Designing a minibinder against a DUF3467 domain protein

The surface that the binder covers has an exposed β-strand edge and, beside it, a largely hydrophobic patch where a sheet meets a helix. It belongs to a DUF3467 domain-containing protein from Euryarchaeota.

The target sequence: MASNEIQVTIPPNVEPVYSNMIQIAYKEDEFTFIFLHQIPGINQARGKAVVSISPNHAKNLLAVLQRTVGEYEQKFRTLEAPQDKQQNVTAMTGYS

The starting design, a minibinder of 63 residues: MSKLVIEITIKKGEDGKERIATAKVNVEDEDSPDHAYLMAKAIIIALQILINDYEEEEKEEEQ

The predicted pose of the binder on its target:
């Protein structure tokens, strides 16, 4: 028996959620991800999911995301070259 | 062009020991295939910034 296999079960009451905004916070030994849904024109956001993981797990998550998005881009970016439909991604940072 | 903007705001906690990044993806068409892609990229960008910040704080405390 391979004891290192992880079986994933998704209970019936767990449904996909929509999120258009995320807060990520860290403190000494914890990264917390708050998935939010802000409806345009409303100055409020509803919490949809909260996940806390260790800093090491956060680093692993970043690596997995980069790999998975990279695979997506290879599959669909090949069909898009020379495409300029890639939206301008603007990142603005502000300190308060 | 649609309004596909990733906004990232970084704050320090009250005593400077906590950092909070807020990443927001503004998409006019929530059913757009680009929404999920841009949200994934927004998560990557925000997480990368916070991990870099977390690691820089560790180095400063060691020195």
């Amino acid at each position: 028996m391979a004891s290192n296999e992880i079986q994933v079960t998704i209970p019936p009451n767990v449904e996909p959620v929509y999120s258009n905004m995320i807060q990520i916070a860290y403190k000494e030994d914890e990264f917390t991800f708050i998935f939010l849904h802000q409806i345009p024109g409303i100055n409020q956001a509803r919490g949809k999911a909260v996940v806390s993981i260790s800093p090491n797990h956060a680093k692993n998550l970043l690596a997995v995301l980069q790999r998975t998005v990279g695979e997506y881009e290879q599959k669909f970016r090949t069909l898009e070259a020379p495409q300029d439909k890639q939206q301008n991604v603007t990142a603005m940072t502000g300190y308060s | 062009m649609s309004k596909l903007v990733i906004e990232i705001t970084i704050k320090k906690g009250e005593d400077g020991k906590e950092r909070i990044a807020t990443a927001k993806v503004n998409v006019e068409d929530e059913d757009s295939p680009d929404h999920a892609y841009l949200m994934a990229k927004a998560i990557i960008i925000a997480l990368q910034i916070l991990i870099n910040d977390y690691e820089e704080e560790e180095k400063e405390e060691e020195q």

Every structure here, and every gain, loss or tie, is estimated by computation rather than measured.

At the outset, the binder's second strand pairs with the target strand running from N20 to Y26, and the binder's helix lies across the patch. Each step makes changes to the binder and is compared with the current lead, the best design up to that point.

1. What does I8Y/I43L do to the starting design? It is predicted to be neutral. Y8, in the binder's first strand, rests on target M92, which isoleucine only grazes. In the helix, L43 keeps the contacts with target I22 and L65 and adds F33, while binder I44 loses target L62. This hydrophobic site seems to accept either aliphatic shape. The starting design remains the current lead.

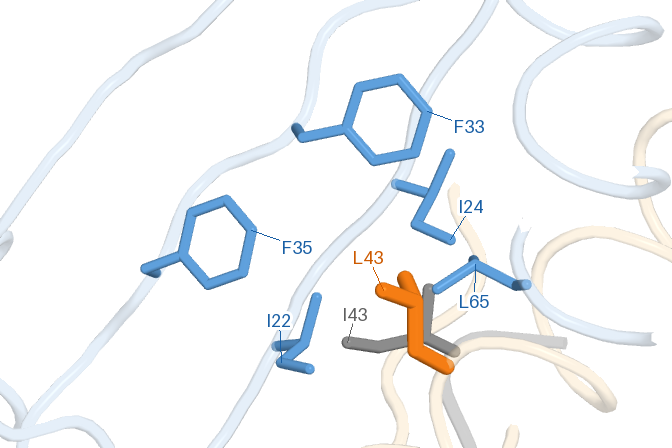
The I43L change near target I22, F33 and L65, with the old side chain in gray, the new one in orange and target residues in blue. Each close-up shows one of several predicted models, with close polar atoms joined by dashes; the text counts only contacts that most of the models share.

2. How does T22Q/L50Y fare? The pair is predicted to be strongly deleterious, and the binder can no longer be placed reliably. In the current lead, strand residue T22 touches target M21 and hydrogen-bonds to Q23, while helix residue L50 sits against target I24 and Y26. Tyrosine may be too bulky there, but this step cannot separate the changes.

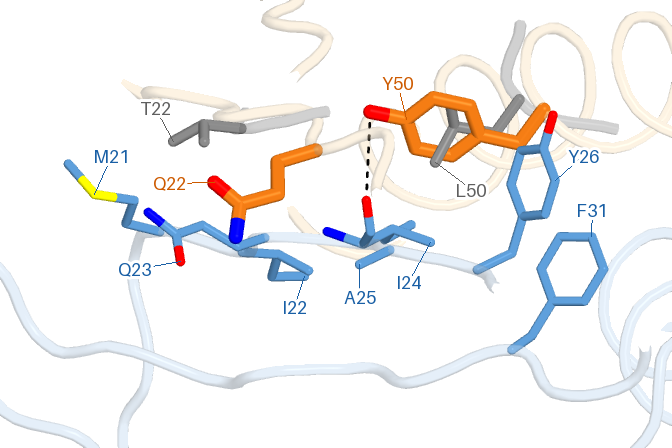
L50Y and T22Q, with target M21, Q23, I24 and Y26.

3. What happens with I20T/I51T? A neutral result is predicted. Binder position 20, in the second strand, trades target A25 for Q23. In the helix, T51 holds on to target F31 and K59 but no longer reaches L62. Threonine keeps isoleucine's branched shape and a methyl group, which may be enough at both sites.

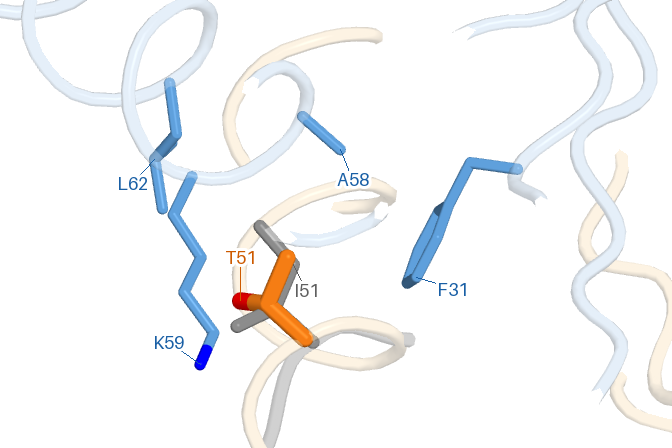
I51T, with target F31, K59 and L62.

4. Does I44L/I49F make a difference? This step is also predicted to be neutral. Binder L44 still covers L65, Q66 and V69 on the target helix but gives up L62. F49 reaches target A91, where isoleucine has no steady partner, and binder I45 picks up target V89. The added hydrophobic contact brings no net gain.

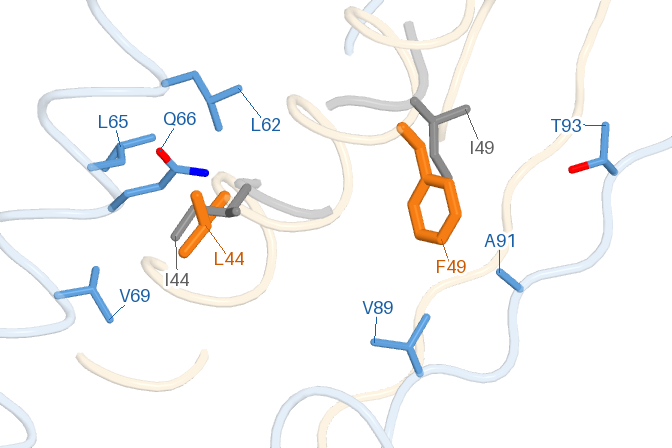
I44L and I49F, with target L62, L65, Q66, V69 and A91.

5. What comes of I20V/L50Y? The prediction is strongly deleterious, with no dependable binding arrangement to inspect. Binder I20 originally touches target A25, and L50 touches target I24 and Y26. Since steps 2 and 5 share L50Y and end alike, the large polar ring is the likely cause.

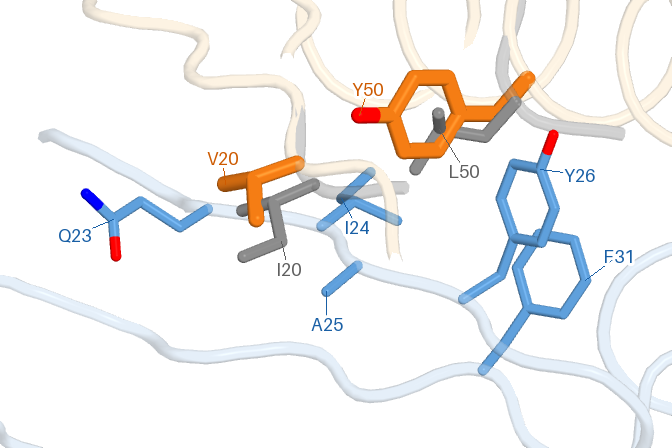
L50Y and I20V, with target I24, A25 and Y26.

6. And I20V/E57F? Together they are predicted to be neutral. V20 loses target A25 and merely brushes Y26, as helix position 57 does with either side chain. The binder shifts along the target strand: its A21 pairs with target Y26 instead of I24, and its A23 takes over I24. Valine is tolerated here, which adds to the suspicion on L50Y.

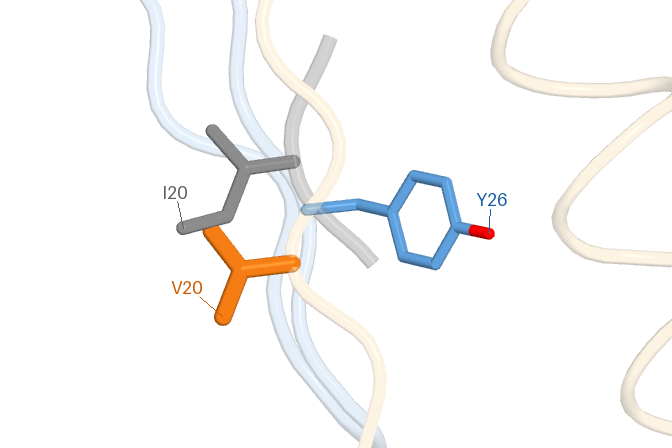
I20V beside target Y26, with the old binder laid onto the new pose.

7. What is the effect of D34L/M39F? It is predicted to be beneficial. Helix residue M39 touches target S19 and N20, whereas F39 lies along N20, M21 and I22, plausibly giving the strand a broader, firmer hydrophobic cover. Binder E30 gains a hydrogen bond to target N20 as binder V25 loses its backbone bond to that residue. Position 34 has no steady target contact before or after, though it could act through the binder's fold. Both changes are carried forward in the new current lead.

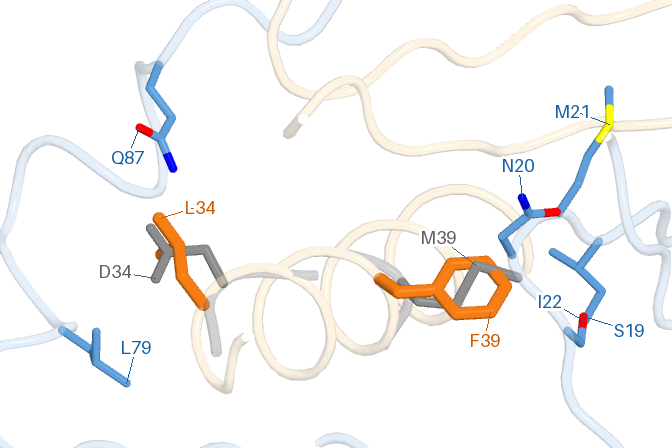
M39F and D34L, with target S19, N20, M21 and I22.

8. Where does F39L/I51S take the design? It is predicted to be strongly deleterious. Binder L39 keeps target N20 but loses M21 and I22. S51 scarcely reaches target F31 and K59 and leaves L62 altogether. Both changes strip away hydrophobic surface, so either could be responsible, and new contacts from the binder's first strand do not compensate.

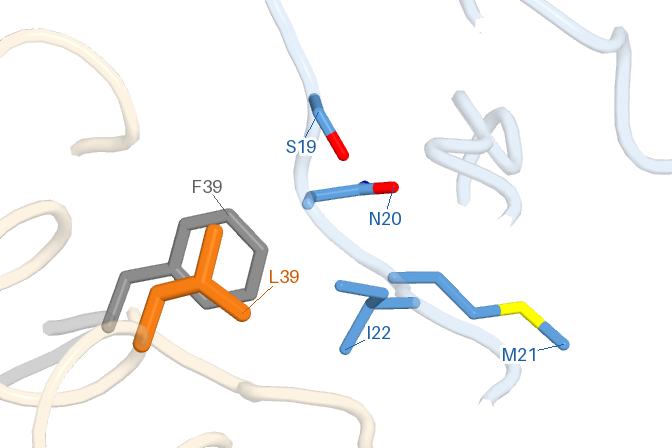
F39L, with target N20, M21 and I22.

9. What about A23V/I43Y? A strongly deleterious effect is predicted. Binder V23 keeps its backbone bond to target I22 and now presses its side chain against it too, while Y43 touches that residue just as isoleucine does. Neither loses a contact, so the cause may be crowding from larger side chains converging on one spot.

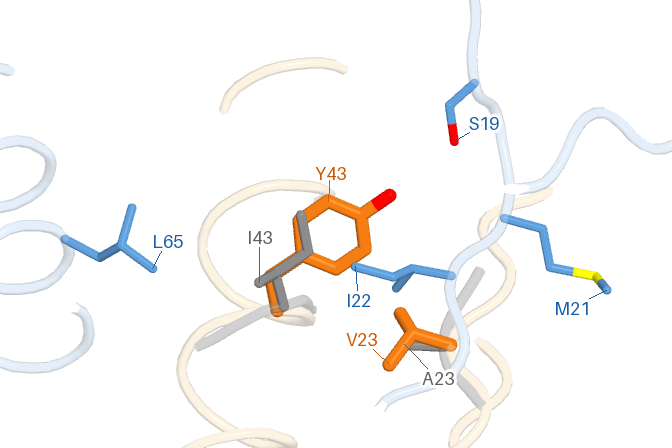
I43Y and A23V, with target M21, I22 and L65.

10. How does the first strand respond to L4I/I10V? The predicted effect is neutral. Binder position 4 loses its contact with target N88, and position 10 goes from a backbone bond with target G94 to a light touch on T93, G94 and Y95. These contacts seem to count for little in this design, or are offset as binder H35 and Y37 reach target N20 and R77.

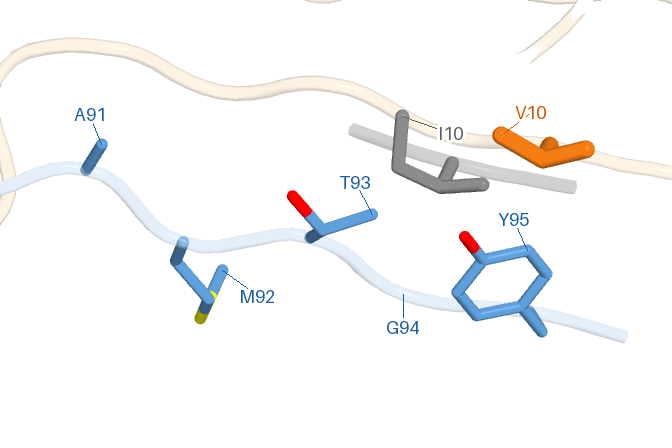
I10V, with target T93, G94 and Y95.

11. What follows from I20T/E30D? The combination is predicted to be deleterious. Binder T20 touches target Q23 and A25, as isoleucine does. In the binder's loop, E30 hydrogen-bonds to target Y18 and N20, but the shorter D30 makes no steady contact. Since I20T is tolerated in step 3, albeit in another background, lost reach at position 30 is the likelier explanation.

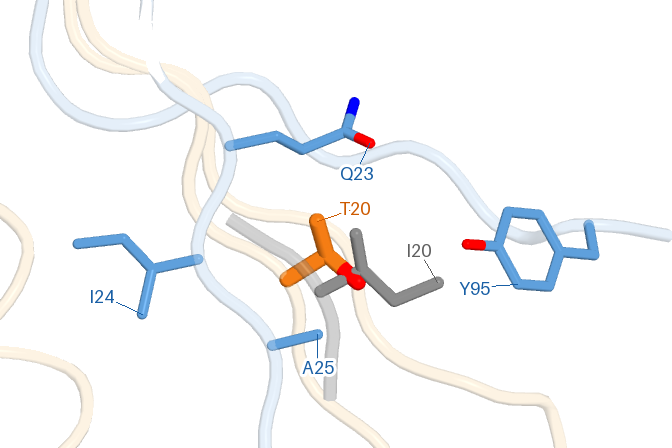
I20T, with target Q23 and A25.

12. How does A23T/E57T compare with the current lead? It is predicted to be deleterious. Binder T23 retains the backbone pairing with target I22 and adds a side-chain contact and hydrogen bond there. T57 gives up the hydrogen bond that E57 makes to target Y26 in the current lead. That loss may matter, as may a branched side chain at position 23, echoing step 9.

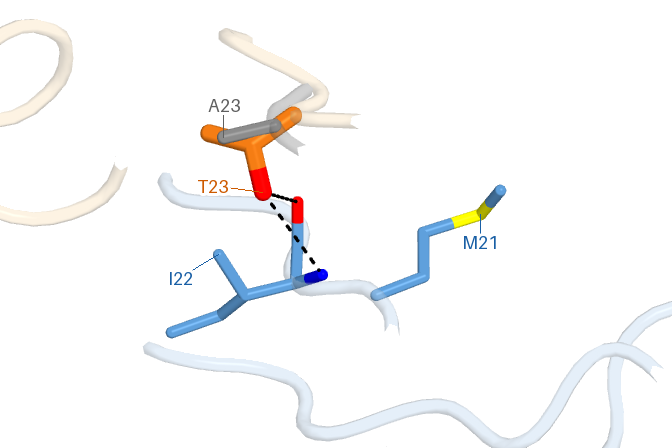
A23T, with target M21 and I22.

13. What does K11E/L47R bring? The outcome is predicted to be strongly deleterious, with no trustworthy placement of the binder. K11, in the first strand, has no steady target contact to lose. Helix residue L47 sits among target I24, F31, F33, L61 and L62, a hydrophobic pocket with nothing to balance a charge. Burying arginine there is the probable cause.

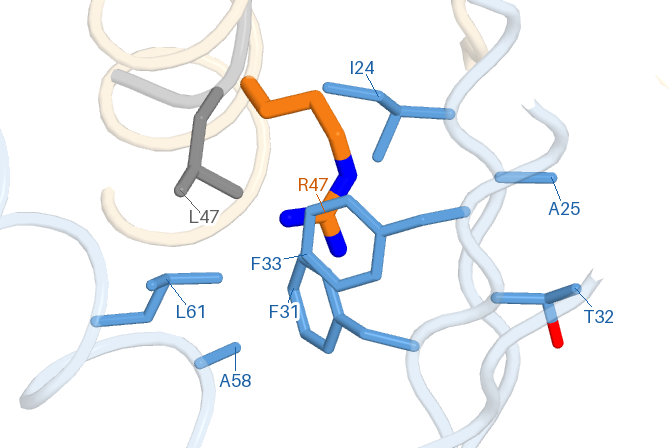
L47R near target I24, F31, F33 and L61, with the variant laid onto the earlier design's pose.

14. And if the changes are A21Y/I44V? These are predicted to be strongly deleterious. Binder Y21 keeps alanine's backbone bond to target I24, but its ring finds no target partner. V44 retains target L65 and Q66 and loses V69, which both isoleucine and leucine reach. Awkward bulk in the strand or thinner packing in the helix could each account for the drop.

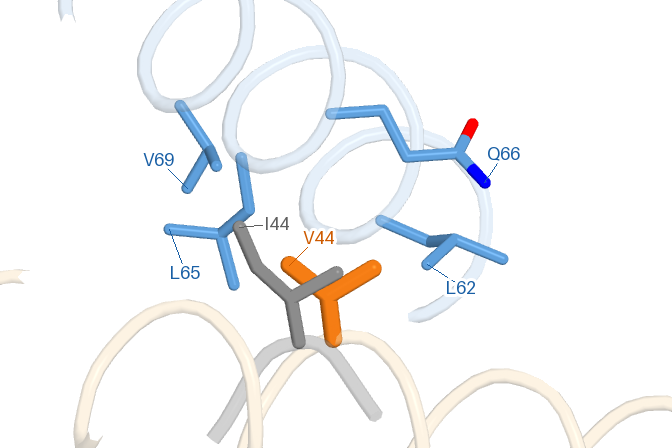
I44V, with target L65, Q66 and V69.

15. What does T22D/A23Q do to the second strand? The step is predicted to be strongly deleterious. Binder D22 still hydrogen-bonds to target Q23 but leaves M21. The pairing slips: binder Q23 bonds to target I24 instead of I22, and binder R19 loses target Y26. Slippage alone is tolerated in step 6, so the new side chains may themselves fit poorly.

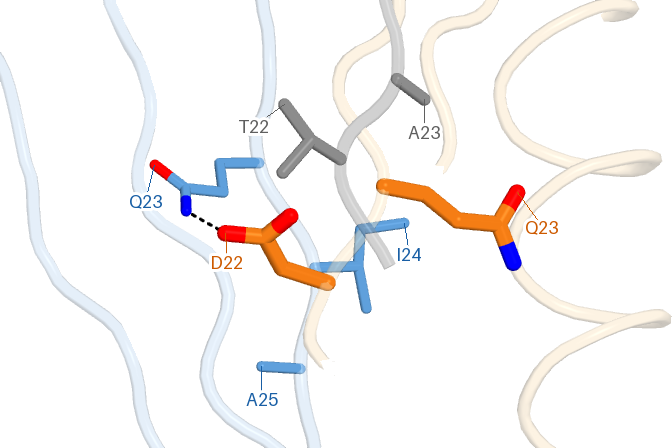
T22D and A23Q near target Q23, I24 and A25, with the old binder laid onto the new pose.

16. How does L38Y/D53N turn out? This pair of helix changes is predicted to be beneficial. Binder Y38 reaches target V89, where leucine has no steady contact. N53 stays against target Y26 without aspartate's hydrogen bond, and binder T22 loses its bond to target Q23. In the first strand, binder L4 gains backbone bonds to target N88 and T90, and I8 to target G94. The tyrosine may steady the target's C-terminal strand for this pairing, though neither change is tested alone. Both are kept in the new current lead.

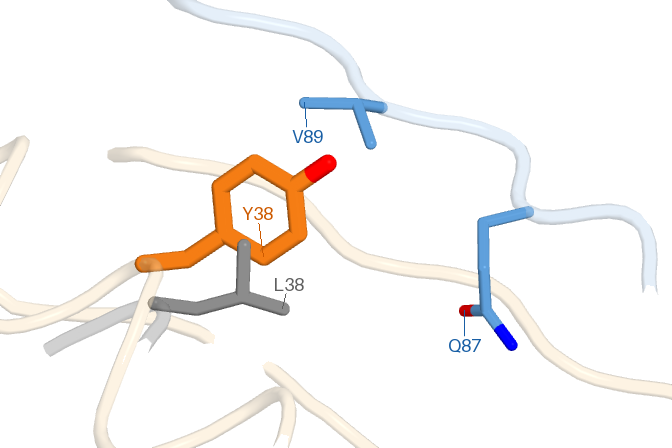
L38Y, with target Q87 and V89.

17. What is the result of E18S/L50V? It is predicted to be strongly deleterious. Loop residue E18 rests on target Y95 in the current lead, and serine loses this contact. Binder V50 keeps target I24 and Y26 and adds A25 and F31, yet binder V5 and I6 lose target M92 and A91. Looser packing on the target's C-terminal strand may outweigh the additions.

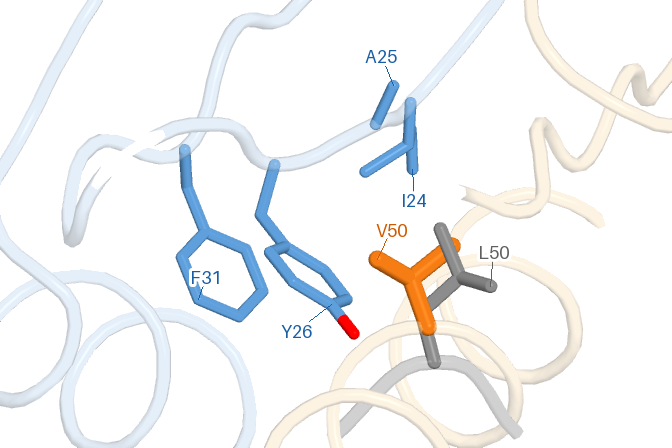
L50V, with target I24, A25, Y26 and F31.

18. What happens with E18S/D31G? Here too the prediction is strongly deleterious. Binder S18 touches target K27 instead of Y95, and binder V5 again loses target M92. Loop position 31 has no steady target contact either way, though glycine could loosen the loop. The shared E18S is the natural suspect, which leaves the effect of L50V unsettled.

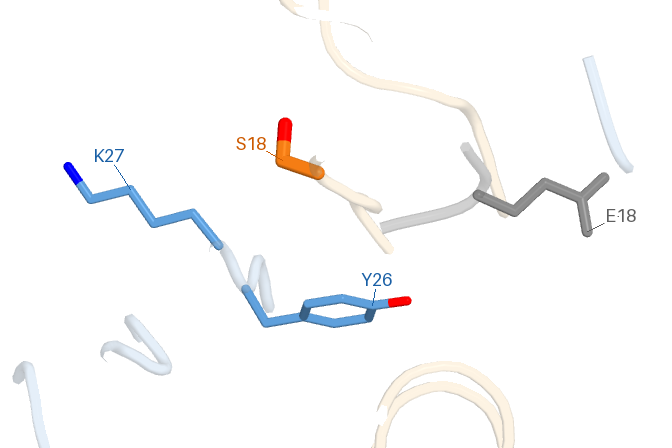
E18S near target Y26 and K27, with the old binder laid onto the new pose.

19. Does E58K/E62A matter? It is predicted to be neutral. Near the end of the binder's helix, position 58 swaps a faint contact with target K59 for one with target E28, and position 62 has no steady partner before or after. Both seem too peripheral for their charge to count.

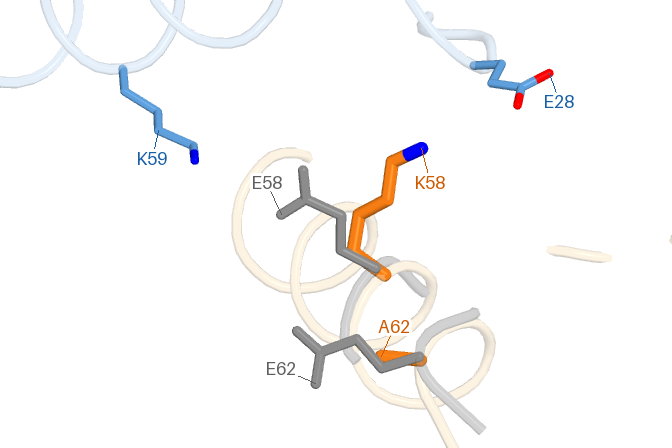
E58K and E62A, with target E28 and K59.

The best design overall is the one from step 16, carrying D34L/L38Y/M39F/D53N. It is predicted to be far better than the start, with a confidently modelled interface.

Its sequence: MSKLVIEITIKKGEDGKERIATAKVNVEDEDSPLHAYYFAKAIIIALQILINNYEEEEKEEEQ

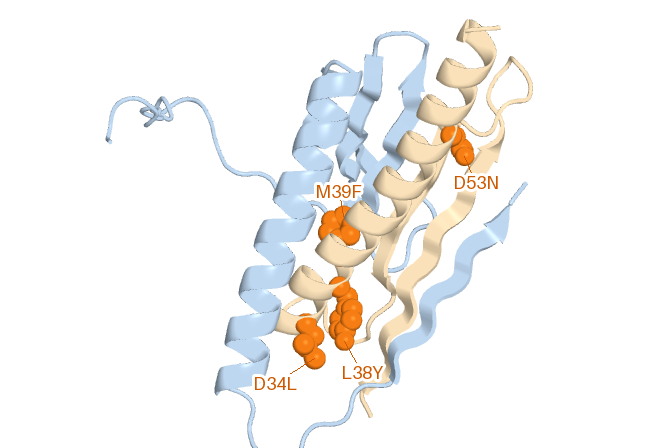
The final complex, with the target in pale blue, the binder in pale orange and side chains that differ from the start as orange spheres.

What, then, does this target want from a binder? The predictions favor backbone pairing along two target strands: binder R19, A21 and A23 against target I22 to Y26, and binder L4, I6, I8 and I10 against target N88 to S96. Small alanines seem best at binder positions 21 and 23, as every variant enlarging either fares worse, though always alongside another change.

On the binder's helix, they favor leucine at 47 for the hydrophobic pocket, leucine at 50, and isoleucine or leucine at 43 and 44, with isoleucine or threonine at 51. Aromatic rings at 38 and 39, facing target V89 and N20 to I22, belong to the improved designs. Around this core, binder Y37 and Y54 cover target Y72 and Y26, and binder K41 and E55 form salt bridges with target E73 and K59. Long glutamates appear preferable at binder positions 18 and 30.

The predictions argue against a charge at binder position 47, tyrosine at 50, crowding around target I22, and shrinking the side chains at 39 and 51 together.